# Mutating a nanobody against a bacterial ester cyclase

Target, a bacterial ester cyclase: MSAENKEVVRRFNIEVIQNGNEAIFHALIAPDFVNHSAPAGMPNGPESMWNTFQNILRPALSNLRVAIHDQIAEEDKVTTRKTISGVHTGTLLGIPATGREIAISVIDIVRVQNGKYAEHWGLNTLSNVLAALSKT

Starting nanobody: QVQLQESGGGLVQPGGSLRLSCTASESKSFILSWGWYRQISGKERELVARIFIFVDLEDYSDSVKGRFTITRDNTKNTVYLQMNSLKRGDTAVYYCNAYIYRGGTYKEIWGQGTQVTVSS

Co-folded model of the target and the binder:
């Protein structure tokens, strides 16, 4: 149960976030998935997750990598402490490429149900990264 | 396709205030960030303020910090620029800008601009 749930989250981070595998994304995400960290008034379903990684981060970052530092699981929830990193070689949310290496620190919680992502809560340092990139 | 419409420009005395608005014409696009830029006569277009939708971050040029405030209403696809304590040097054409995701591609779109004139 906990080990299986940790593996679901590990696969999502590596196969989907790092590697962009769309088939694995659809296999690991529930159709009724909710991202509780989506901005108010914005979509918060499966496409919220897919768009963030495939359409916002991946086109902006070369050598995109996910390093998992810790995973703690209890019952149906997995907490992950990780770093998403890359080189800023494309436009990121309106910021032209700077060529700088960036690292986004993330702590998130995923509720896993029937081997799939059901809910997500997250905190990350993206705002600090964007603030640093805006200073030239 | 997606069009941006600015409003709220005009003539104002030094020390006065104006509020600019910008609305996107359709809701099928995901707006990722909004920006206000200005072009002072004889100069290149420059960033005034930017707001990101997916993070809690607002970015201002040094020349407007403390005087201008960018805000948004996601339900109306609208961004605002509140301009207080206006100076003669703020005279420019102000352009609304948005980064959007639509149909699998990133796009940057621009409004046609609205004139702000600060004159006594």
């Amino acid at each position: 149960m906990s080990a299986e749930n940790k593996e679901v989250v590990r696969r999502f981070n590596i196969e989907v976030i790092q590697n962009g595998n769309e088939a694995i994304f659809h296999a690991l995400i529930a159709p009724d998935f909710v991202n509780h960290s989506a901005p108010a008034g914005m979509p918060n379903g499966p496409e919220s997750m897919w768009n963030t990684f495939q359409n916002i981060l991946r086109p902006a970052l070369s050598n995109l990598r996910v390093a998992i530092h810790d995973q703690i699981a209890e019952e149906d929830k997995v907490t992950t402490r990780k770093t998403i990193s890359g080189v800023h070689t494309g436009t990121l949310l309106g910021i032209p490429a700077t060529g700088r290496e960036i690292a986004i620190s993330v702590i998130d919680i995923v509720r896993v149900q029937n081997g799939k992502y059901a809910e997500h809560w997250g905190l990350n340092t993206l705002s600090n990264v964007l603030a640093a990139l805006s200073k030239t | 396709q997606v069009q941006l419409q600015e409003s709220g420009g005009g003539l104002v005395q030094p020390g006065g205030s104006l509020r600019l608005s910008c609305t996107a014409s359709e809701s099928k696009s995901f707006i990722l960030s909004w920006g206000w830029y200005r072009q002072i006569s004889g100069k290149e277009r420059e960033l005034v303020a930017r707001i990101f939708i997916f993070v809690d971050l607002e970015d201002y040029s040094d020349s407007v910090k403390g005087r201008f405030t960018i805000t948004r209403d996601n339900t109306k696809n609208t961004v605002y620029l509140q301009m207080n304590s206006l100076k003669r040097g703020d005279t420019a054409v102000y352009y609304c800008n948005a980064y959007i995701y639509r149909g699998g591609t990133y796009k940057e779109i621009w409004g046609q601009g609205t004139q702000v004139t600060v004159s006594s």

Nothing was measured in a lab: every structure and every effect below was a computed prediction.

## The binder's CDR2 and CDR3 loops

Round 1 made Val55→Pro and Leu57→Ile in the binder's CDR2 (residues are numbered sequentially along each chain). The starting design, the first reference, could not be placed reliably on the target, so neither residue had assignable contacts. Against the reference, the variant lost on predicted affinity. Its placement was also uncertain, leaving the loss unexplained.

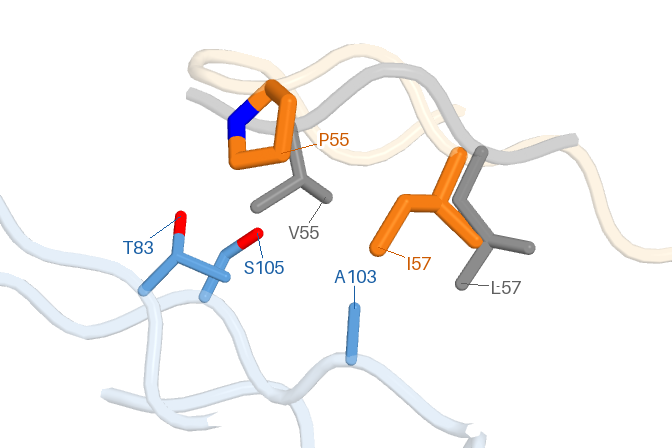
Val55→Pro and Leu57→Ile near target Thr83, Ala103 and Ser105, with the old binder laid onto the new pose (old side chains gray, new ones orange, target residues blue). Throughout, dashed lines are the polar contacts of just the one model drawn; the text goes by what most predictions agree on, which may be fewer bonds.

Round 2 tried Arg50→Lys and Phe54→Arg, at CDR2 positions with no established partners. For modelled binding, the pair was harmful. No dependable complex emerged to separate the effect of losing arginine at one site from that of adding charge at the other.

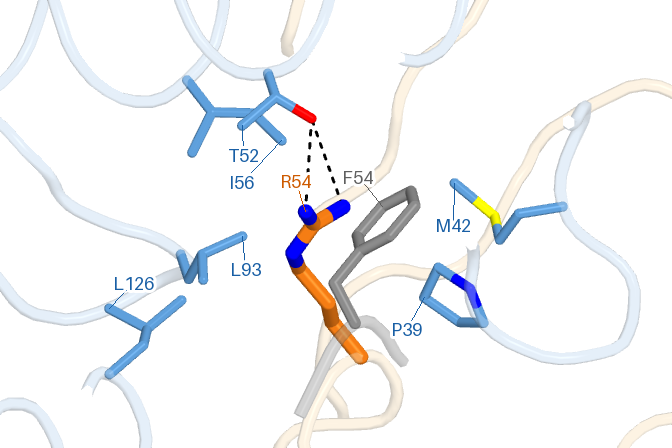
Phe54→Arg with target Pro39, Met42, Thr52, Ile56, Leu93 and Leu126.

Round 3 combined Leu57→His in CDR2 with Tyr99→Arg in CDR3, again without known contacts. According to the structural model, the mutations decreased binding. Both made the loops more polar, but the docking remained too doubtful to suggest a cause.

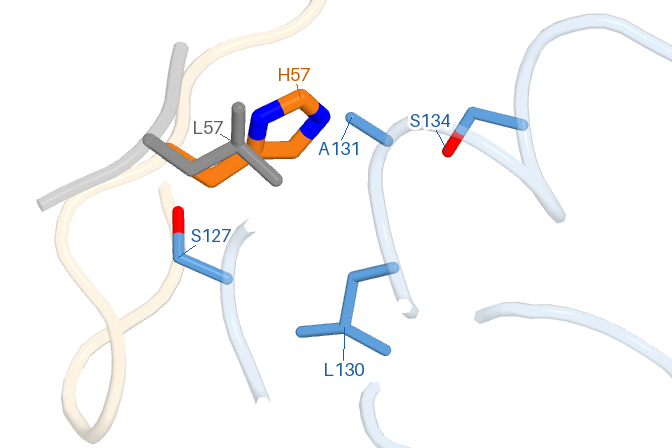
Leu57→His with target Ser127, Leu130, Ala131 and Ser134.

Round 4 introduced Val55→His in CDR2 and Tyr101→Ser in CDR3, where the original partners were likewise undefined. The variant lost to the reference on expected affinity. It found no convincing position on the target, so the reason stayed open.

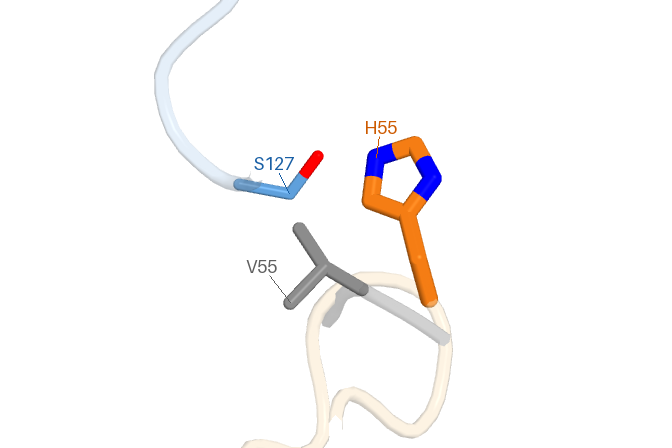
Val55→His near target Ser127, with the old binder laid onto the new pose.

Round 5 revisited three of these unplaced residues with Val55→Thr, Tyr99→Gly and Tyr101→His. For predicted binding, the set was harmful, and the starting design remained the reference. Removing nonpolar surface may have mattered, though there were no trustworthy contacts to support that reading.

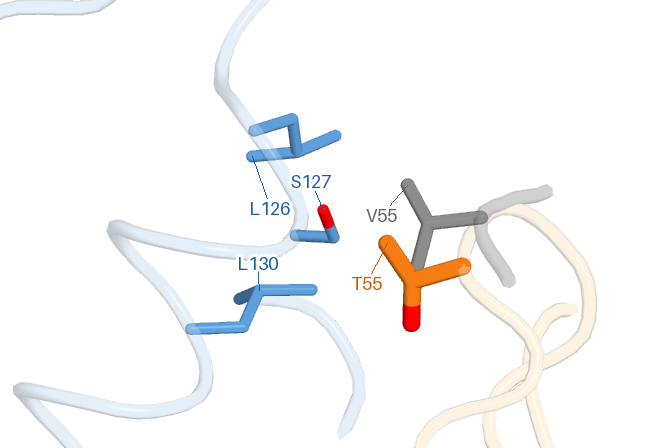
Val55→Thr with target Leu126, Ser127 and Leu130.

## CDR1 and its neighbouring loops

Round 6 paired Lys28→Arg in CDR1 with Phe54→Met in CDR2; neither old residue had a defined contact. According to the model, the pair increased binding, and the variant became the reference. The binder now had a credible placement, with Met54 against target Ile56 and Arg28 making no lasting contact. Flexible methionine may have fitted beside the branched isoleucine better than a rigid ring, but neither mutation was tested alone.

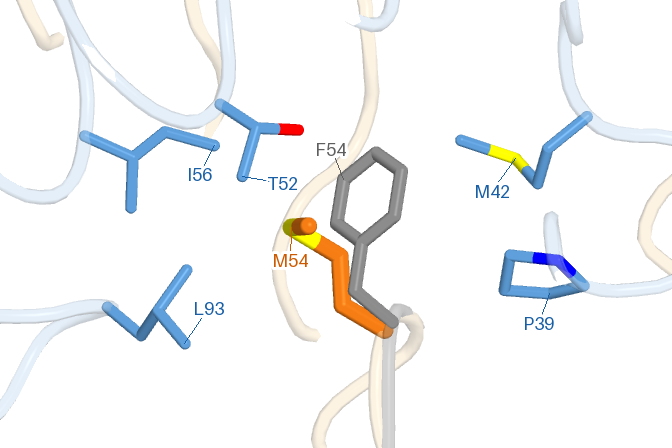
Phe54→Met with target Pro39, Met42, Thr52, Ile56 and Leu93.

Round 7 made Phe30→Leu, Phe52→Trp and Met54→Ile. In the reference, Phe30 of CDR1 rested on target Pro43, Phe52 of CDR2 on target Leu93, Ile95 and Leu130, and Met54 on target Ile56. The variant lost heavily on predicted affinity. It could no longer be placed reliably. All three replacements were hydrophobic, which suggested that shape mattered at one or more of these sites.

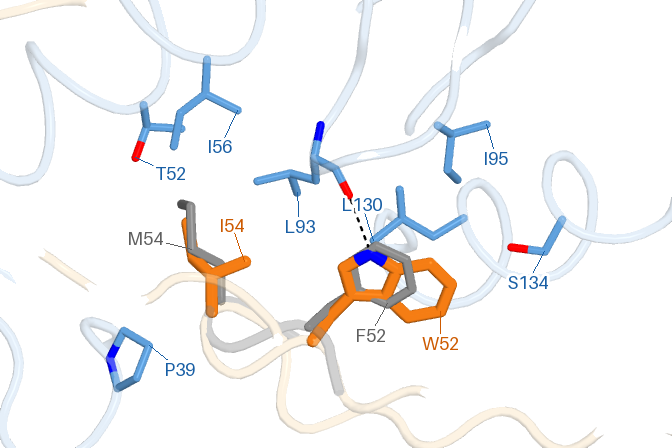
Phe52→Trp and Met54→Ile with target Pro39, Thr52, Ile56, Leu93, Ile95, Leu130 and Ser134.

Round 8 tested Arg50→Gln and Tyr99→Leu. Arg50 had only grazed Ser134 on a target helix, while Tyr99 lay along target loop residues Thr91, Leu93 and Gly94. For computed binding, the pair was very harmful. The docking again became uncertain. A flat ring may have covered the glycine-containing loop better than leucine, although losing arginine's reach and charge could equally have been responsible.

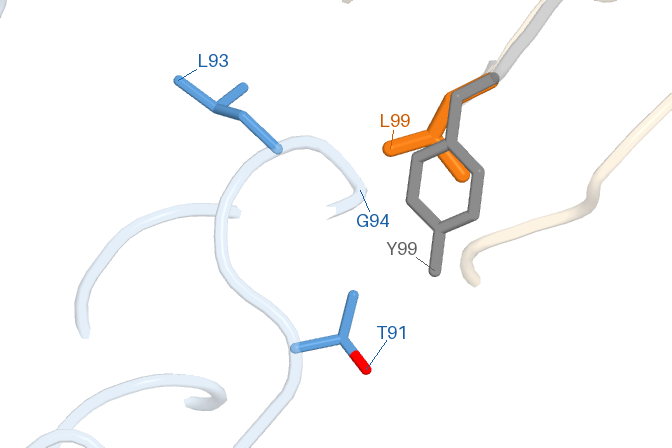
Tyr99→Leu near target Thr91, Leu93 and Gly94, with the variant laid onto the earlier design's pose.

Round 9 combined Phe30→Trp, Ser33→Gly and Tyr99→Asn. Phe30 had sat on target Pro43, Ser33 of CDR1 had brushed target Leu93, and Tyr99 had covered the loop around that leucine. In the model, binding was essentially unaffected, and the reference was kept.

Trp30 still met Pro43, Gly33 had no stable partner, and Asn99 only skimmed Leu93 and Gly94. Binder Arg50 gained a hydrogen bond to target Ser134. Binder Tyr106 settled against Leu93 and moved its hydrogen bond from the backbone of target Asn55 to that of Gly94. These gains may have offset the lost tyrosine packing.

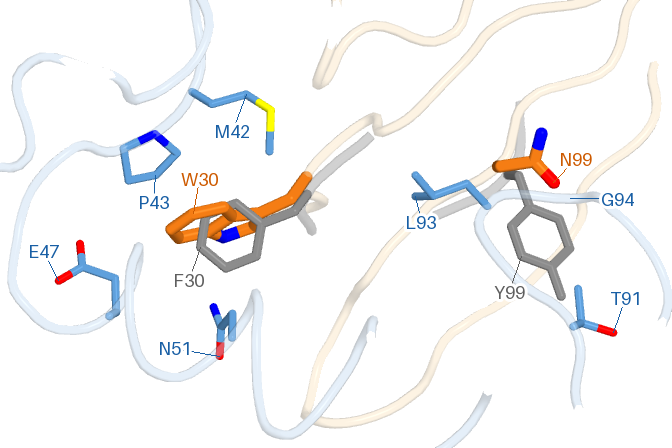
Phe30→Trp and Tyr99→Asn with target Met42, Pro43, Glu47, Asn51, Thr91, Leu93 and Gly94.

## Around target Asn51, Asn55 and Ile56

Round 10 made Ile53→Tyr and Met54→Val in CDR2. Ile53 had lightly touched target Pro39, and Met54 had leaned on target Ile56. Against the reference, the variant lost on modelled affinity. No reliable contacts could be read from it. Valine may have been too short to reach Ile56, or tyrosine too bulky next door.

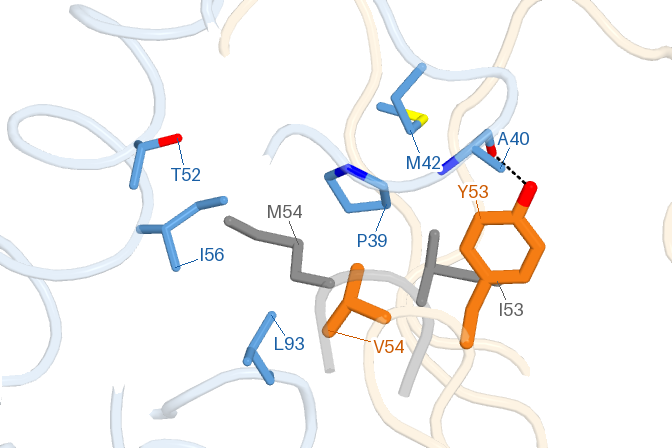
Ile53→Tyr and Met54→Val with target Pro39, Ala40, Met42, Thr52, Ile56 and Leu93.

Round 11 introduced Ile100→Tyr and Tyr101→Leu in CDR3. Ile100 had no consistent partner, whereas Tyr101 lay against helical target residues Asn51 and Asn55 and hydrogen-bonded to the latter. For predicted binding, the pair was beneficial, and both mutations were carried forward.

Tyr100 made no sustained contact, while Leu101 packed against target Asn51 and Ile56. Binder Arg50 gained a hydrogen bond to Ser134, and binder Tyr106 traded its bond to the Asn55 backbone for bonds to the backbone of Leu93 and Gly94. Leucine plausibly suited the nonpolar Ile56, though these rearrangements or an indirect effect of Tyr100 may have contributed.

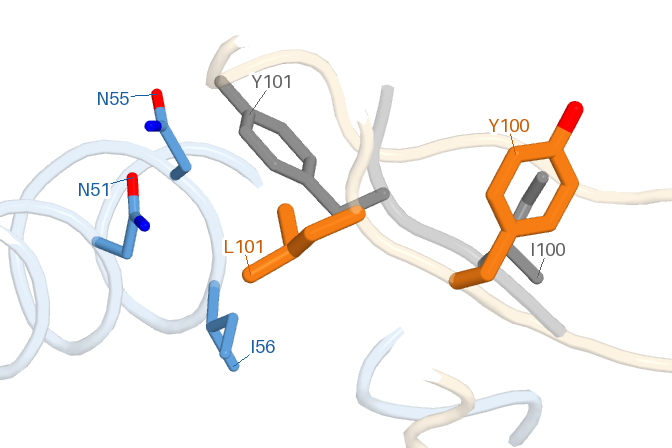
Ile100→Tyr and Tyr101→Leu with target Asn51, Asn55 and Ile56.

Round 12 tried Arg50→Leu and Leu101→Gln. Arg50 had hydrogen-bonded to target Ser134, and Leu101 had rested on target Asn51 and Ile56. According to the model, the mutations sharply decreased binding. The complex became ill-defined. Leucine's side chain cannot hydrogen-bond to serine, and glutamine is a polar partner for isoleucine, so either mismatch could have been the cause.

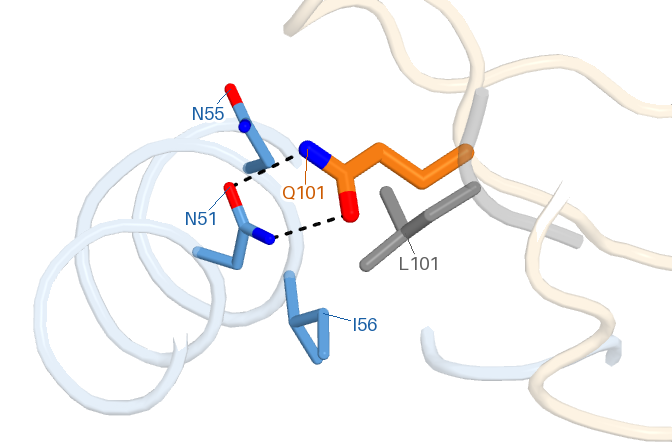
Leu101→Gln with target Asn51, Asn55 and Ile56.

Round 13 combined Ile53→Pro and Glu58→Ile in CDR2 with Tyr106→Thr in CDR3. In this reference, Ile53 and Glu58 had no persistent contacts, while Tyr106 bonded to the backbone of target Leu93 and Gly94. The variant won on predicted affinity by a wide margin and became the reference.

Pro53 and Ile58 still lacked stable partners, Thr106 only grazed target Asn55, and binder Met54 lost a contact with target Leu93. The contacts did not explain the gain. Proline might have stiffened CDR2 in a useful shape, or removing a charge or a bulky ring might have eased the fit.

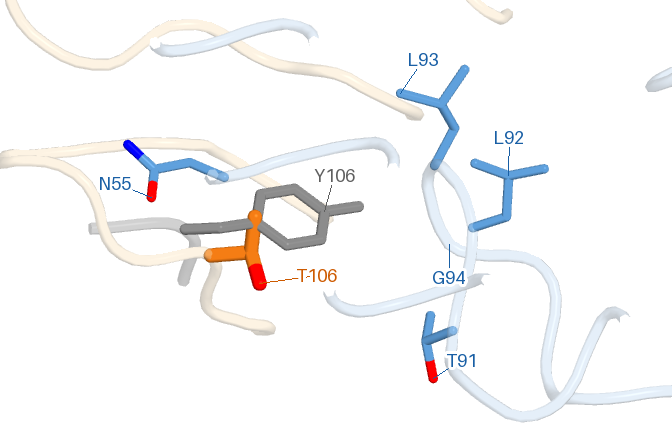
Tyr106→Thr with target Asn55, Thr91, Leu92, Leu93 and Gly94.

## The target's Leu93 loop and Leu130 helix

Round 14 made Phe52→Gln and Asp59→Ser in CDR2. Phe52 had nestled among target Leu93, Ile95 and Leu130, and Asp59 had hydrogen-bonded to target Ser134. For computed binding, the pair was inconsequential, and the reference stood.

Gln52 kept contact with Leu93 and hydrogen-bonded to its backbone, while Ser59 scarcely reached Ser134. Binder Met54 regained Leu93, and binder Leu101 lost Ile56. The new backbone bond may have helped compensate for the reduced hydrophobic contact.

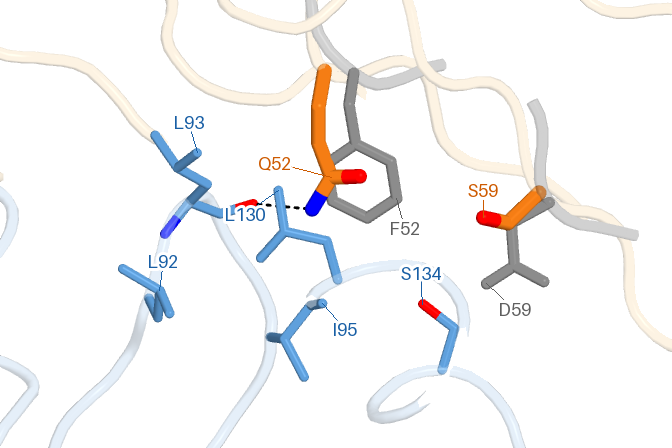
Phe52→Gln and Asp59→Ser with target Leu92, Leu93, Ile95, Leu130 and Ser134.

Round 15 tested Phe52→Arg and Tyr99→Asn. Both rings had touched target Leu93, with Phe52 also on Ile95 and Leu130, and Tyr99 on Thr91 and Gly94. According to the model, the pair greatly decreased binding.

Arg52 hydrogen-bonded to the Leu93 backbone without the former packing, and Asn99 held no contact. Binder Ser33 lost its bond to that backbone, and binder Leu57 left target Ala131. Binder Phe30 gained target Asn51, and binder Arg72 and Asn74 bonded to the backbone of target Ala40. Since variants lacking either ring had tied earlier, the likely cost was losing both together or putting a charge beside a hydrophobic patch.

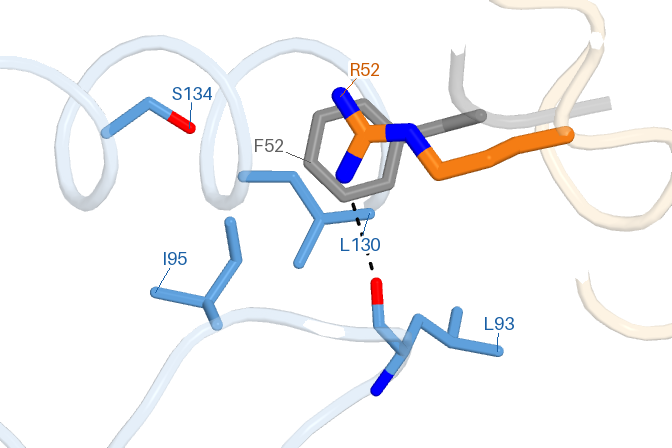
Phe52→Arg with target Leu93, Ile95, Leu130 and Ser134.

Round 16 paired Leu32→Ala with Phe52→Tyr. Leu32 of CDR1 had bridged target Ile56 and Leu93, and Phe52 had met target Leu93, Ile95 and Leu130. Against the reference, the variant lost badly on expected affinity. Ala32 merely brushed Leu93, and Tyr52 retained only Leu93. Alanine was probably too small to span the gap, and tyrosine's hydroxyl may have fitted the nonpolar patch poorly.

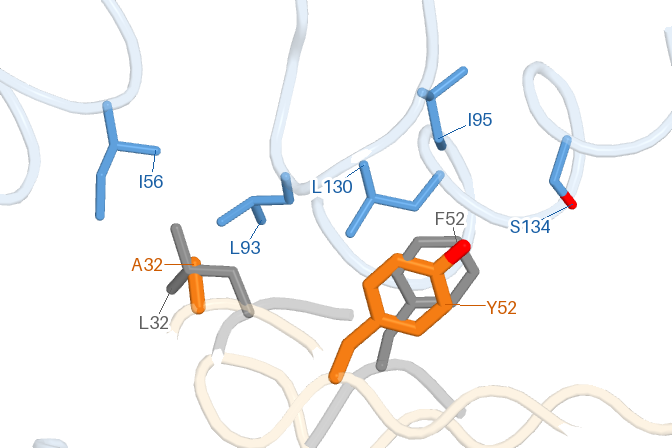
Leu32→Ala and Phe52→Tyr with target Ile56, Leu93, Ile95, Leu130 and Ser134.

Round 17 introduced Leu32→Met and Arg50→Val. Leu32 had lain against target Ile56 and Leu93, and Arg50 had bonded to target Ser134. For predicted binding, the pair was very harmful.

Met32 preserved both contacts, but Val50 had no steady partner. Binder Met54 gained Leu93 and binder Leu101 lost Ile56, shifts also seen in the round 14 tie. That made the loss of arginine the likelier cause, although a poorer methionine fit was not excluded.

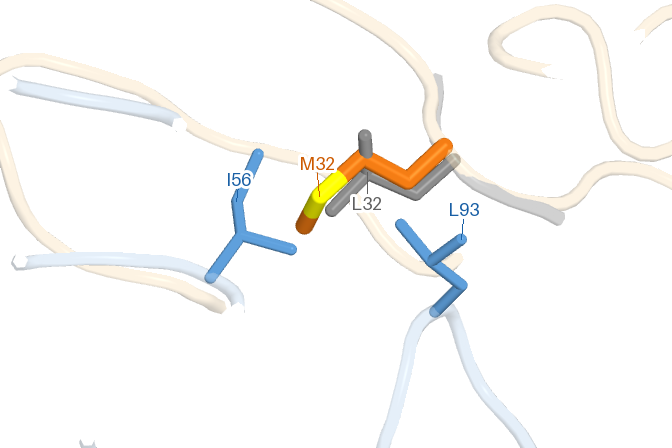
Leu32→Met with target Ile56 and Leu93.

## The whole interface

The best design came from round 13 and carried Lys28→Arg, Ile53→Pro, Phe54→Met, Glu58→Ile, Ile100→Tyr, Tyr101→Leu and Tyr106→Thr. It was predicted to bind far better than the start, with a confidently modelled interface.

Its sequence: QVQLQESGGGLVQPGGSLRLSCTASESRSFILSWGWYRQISGKERELVARIFPMVDLIDYSDSVKGRFTITRDNTKNTVYLQMNSLKRGDTAVYYCNAYYLRGGTTKEIWGQGTQVTVSS

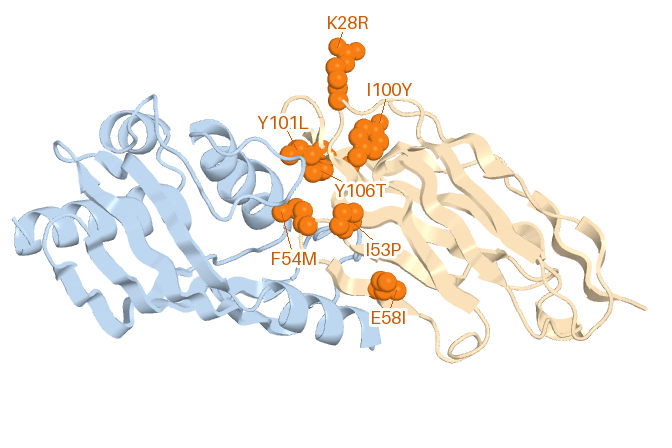
The final complex, with the target pale blue, the binder pale orange and side chains that differ from the start as orange spheres.

The predictions favored a largely hydrophobic binder surface spanning the target's Leu93 loop and nearby helices. Binder Leu32 bridged target Ile56 and Leu93, with flexible Met54 and aliphatic Leu101 also on Ile56. Among the binder's aromatic residues, Phe52 met Leu93, Ile95 and Leu130, Tyr99 covered Thr91, Leu93 and Gly94, and Phe30 rested on Met42. Binder Val55 and Leu57 lined the target helix from Leu126 to Ala131.

The favored polar contacts were hydrogen bonds from binder Ser33 to the Leu93 backbone and from binder Arg50 and Asp59 to Ser134. Pro53, Ile58 and Thr106 were favored as a set, despite hardly touching the target.

The predictions argued against replacing Arg50, since every variant that did so lost, whereas a variant without Asp59 tied. They also disfavored variants with alanine at binder position 32, a β-branched or charged residue at 54, a small or polar replacement at 101, or tryptophan, tyrosine or arginine at 52, where glutamine was tolerated. Every round changed several residues, so these preferences remained inferences from combinations.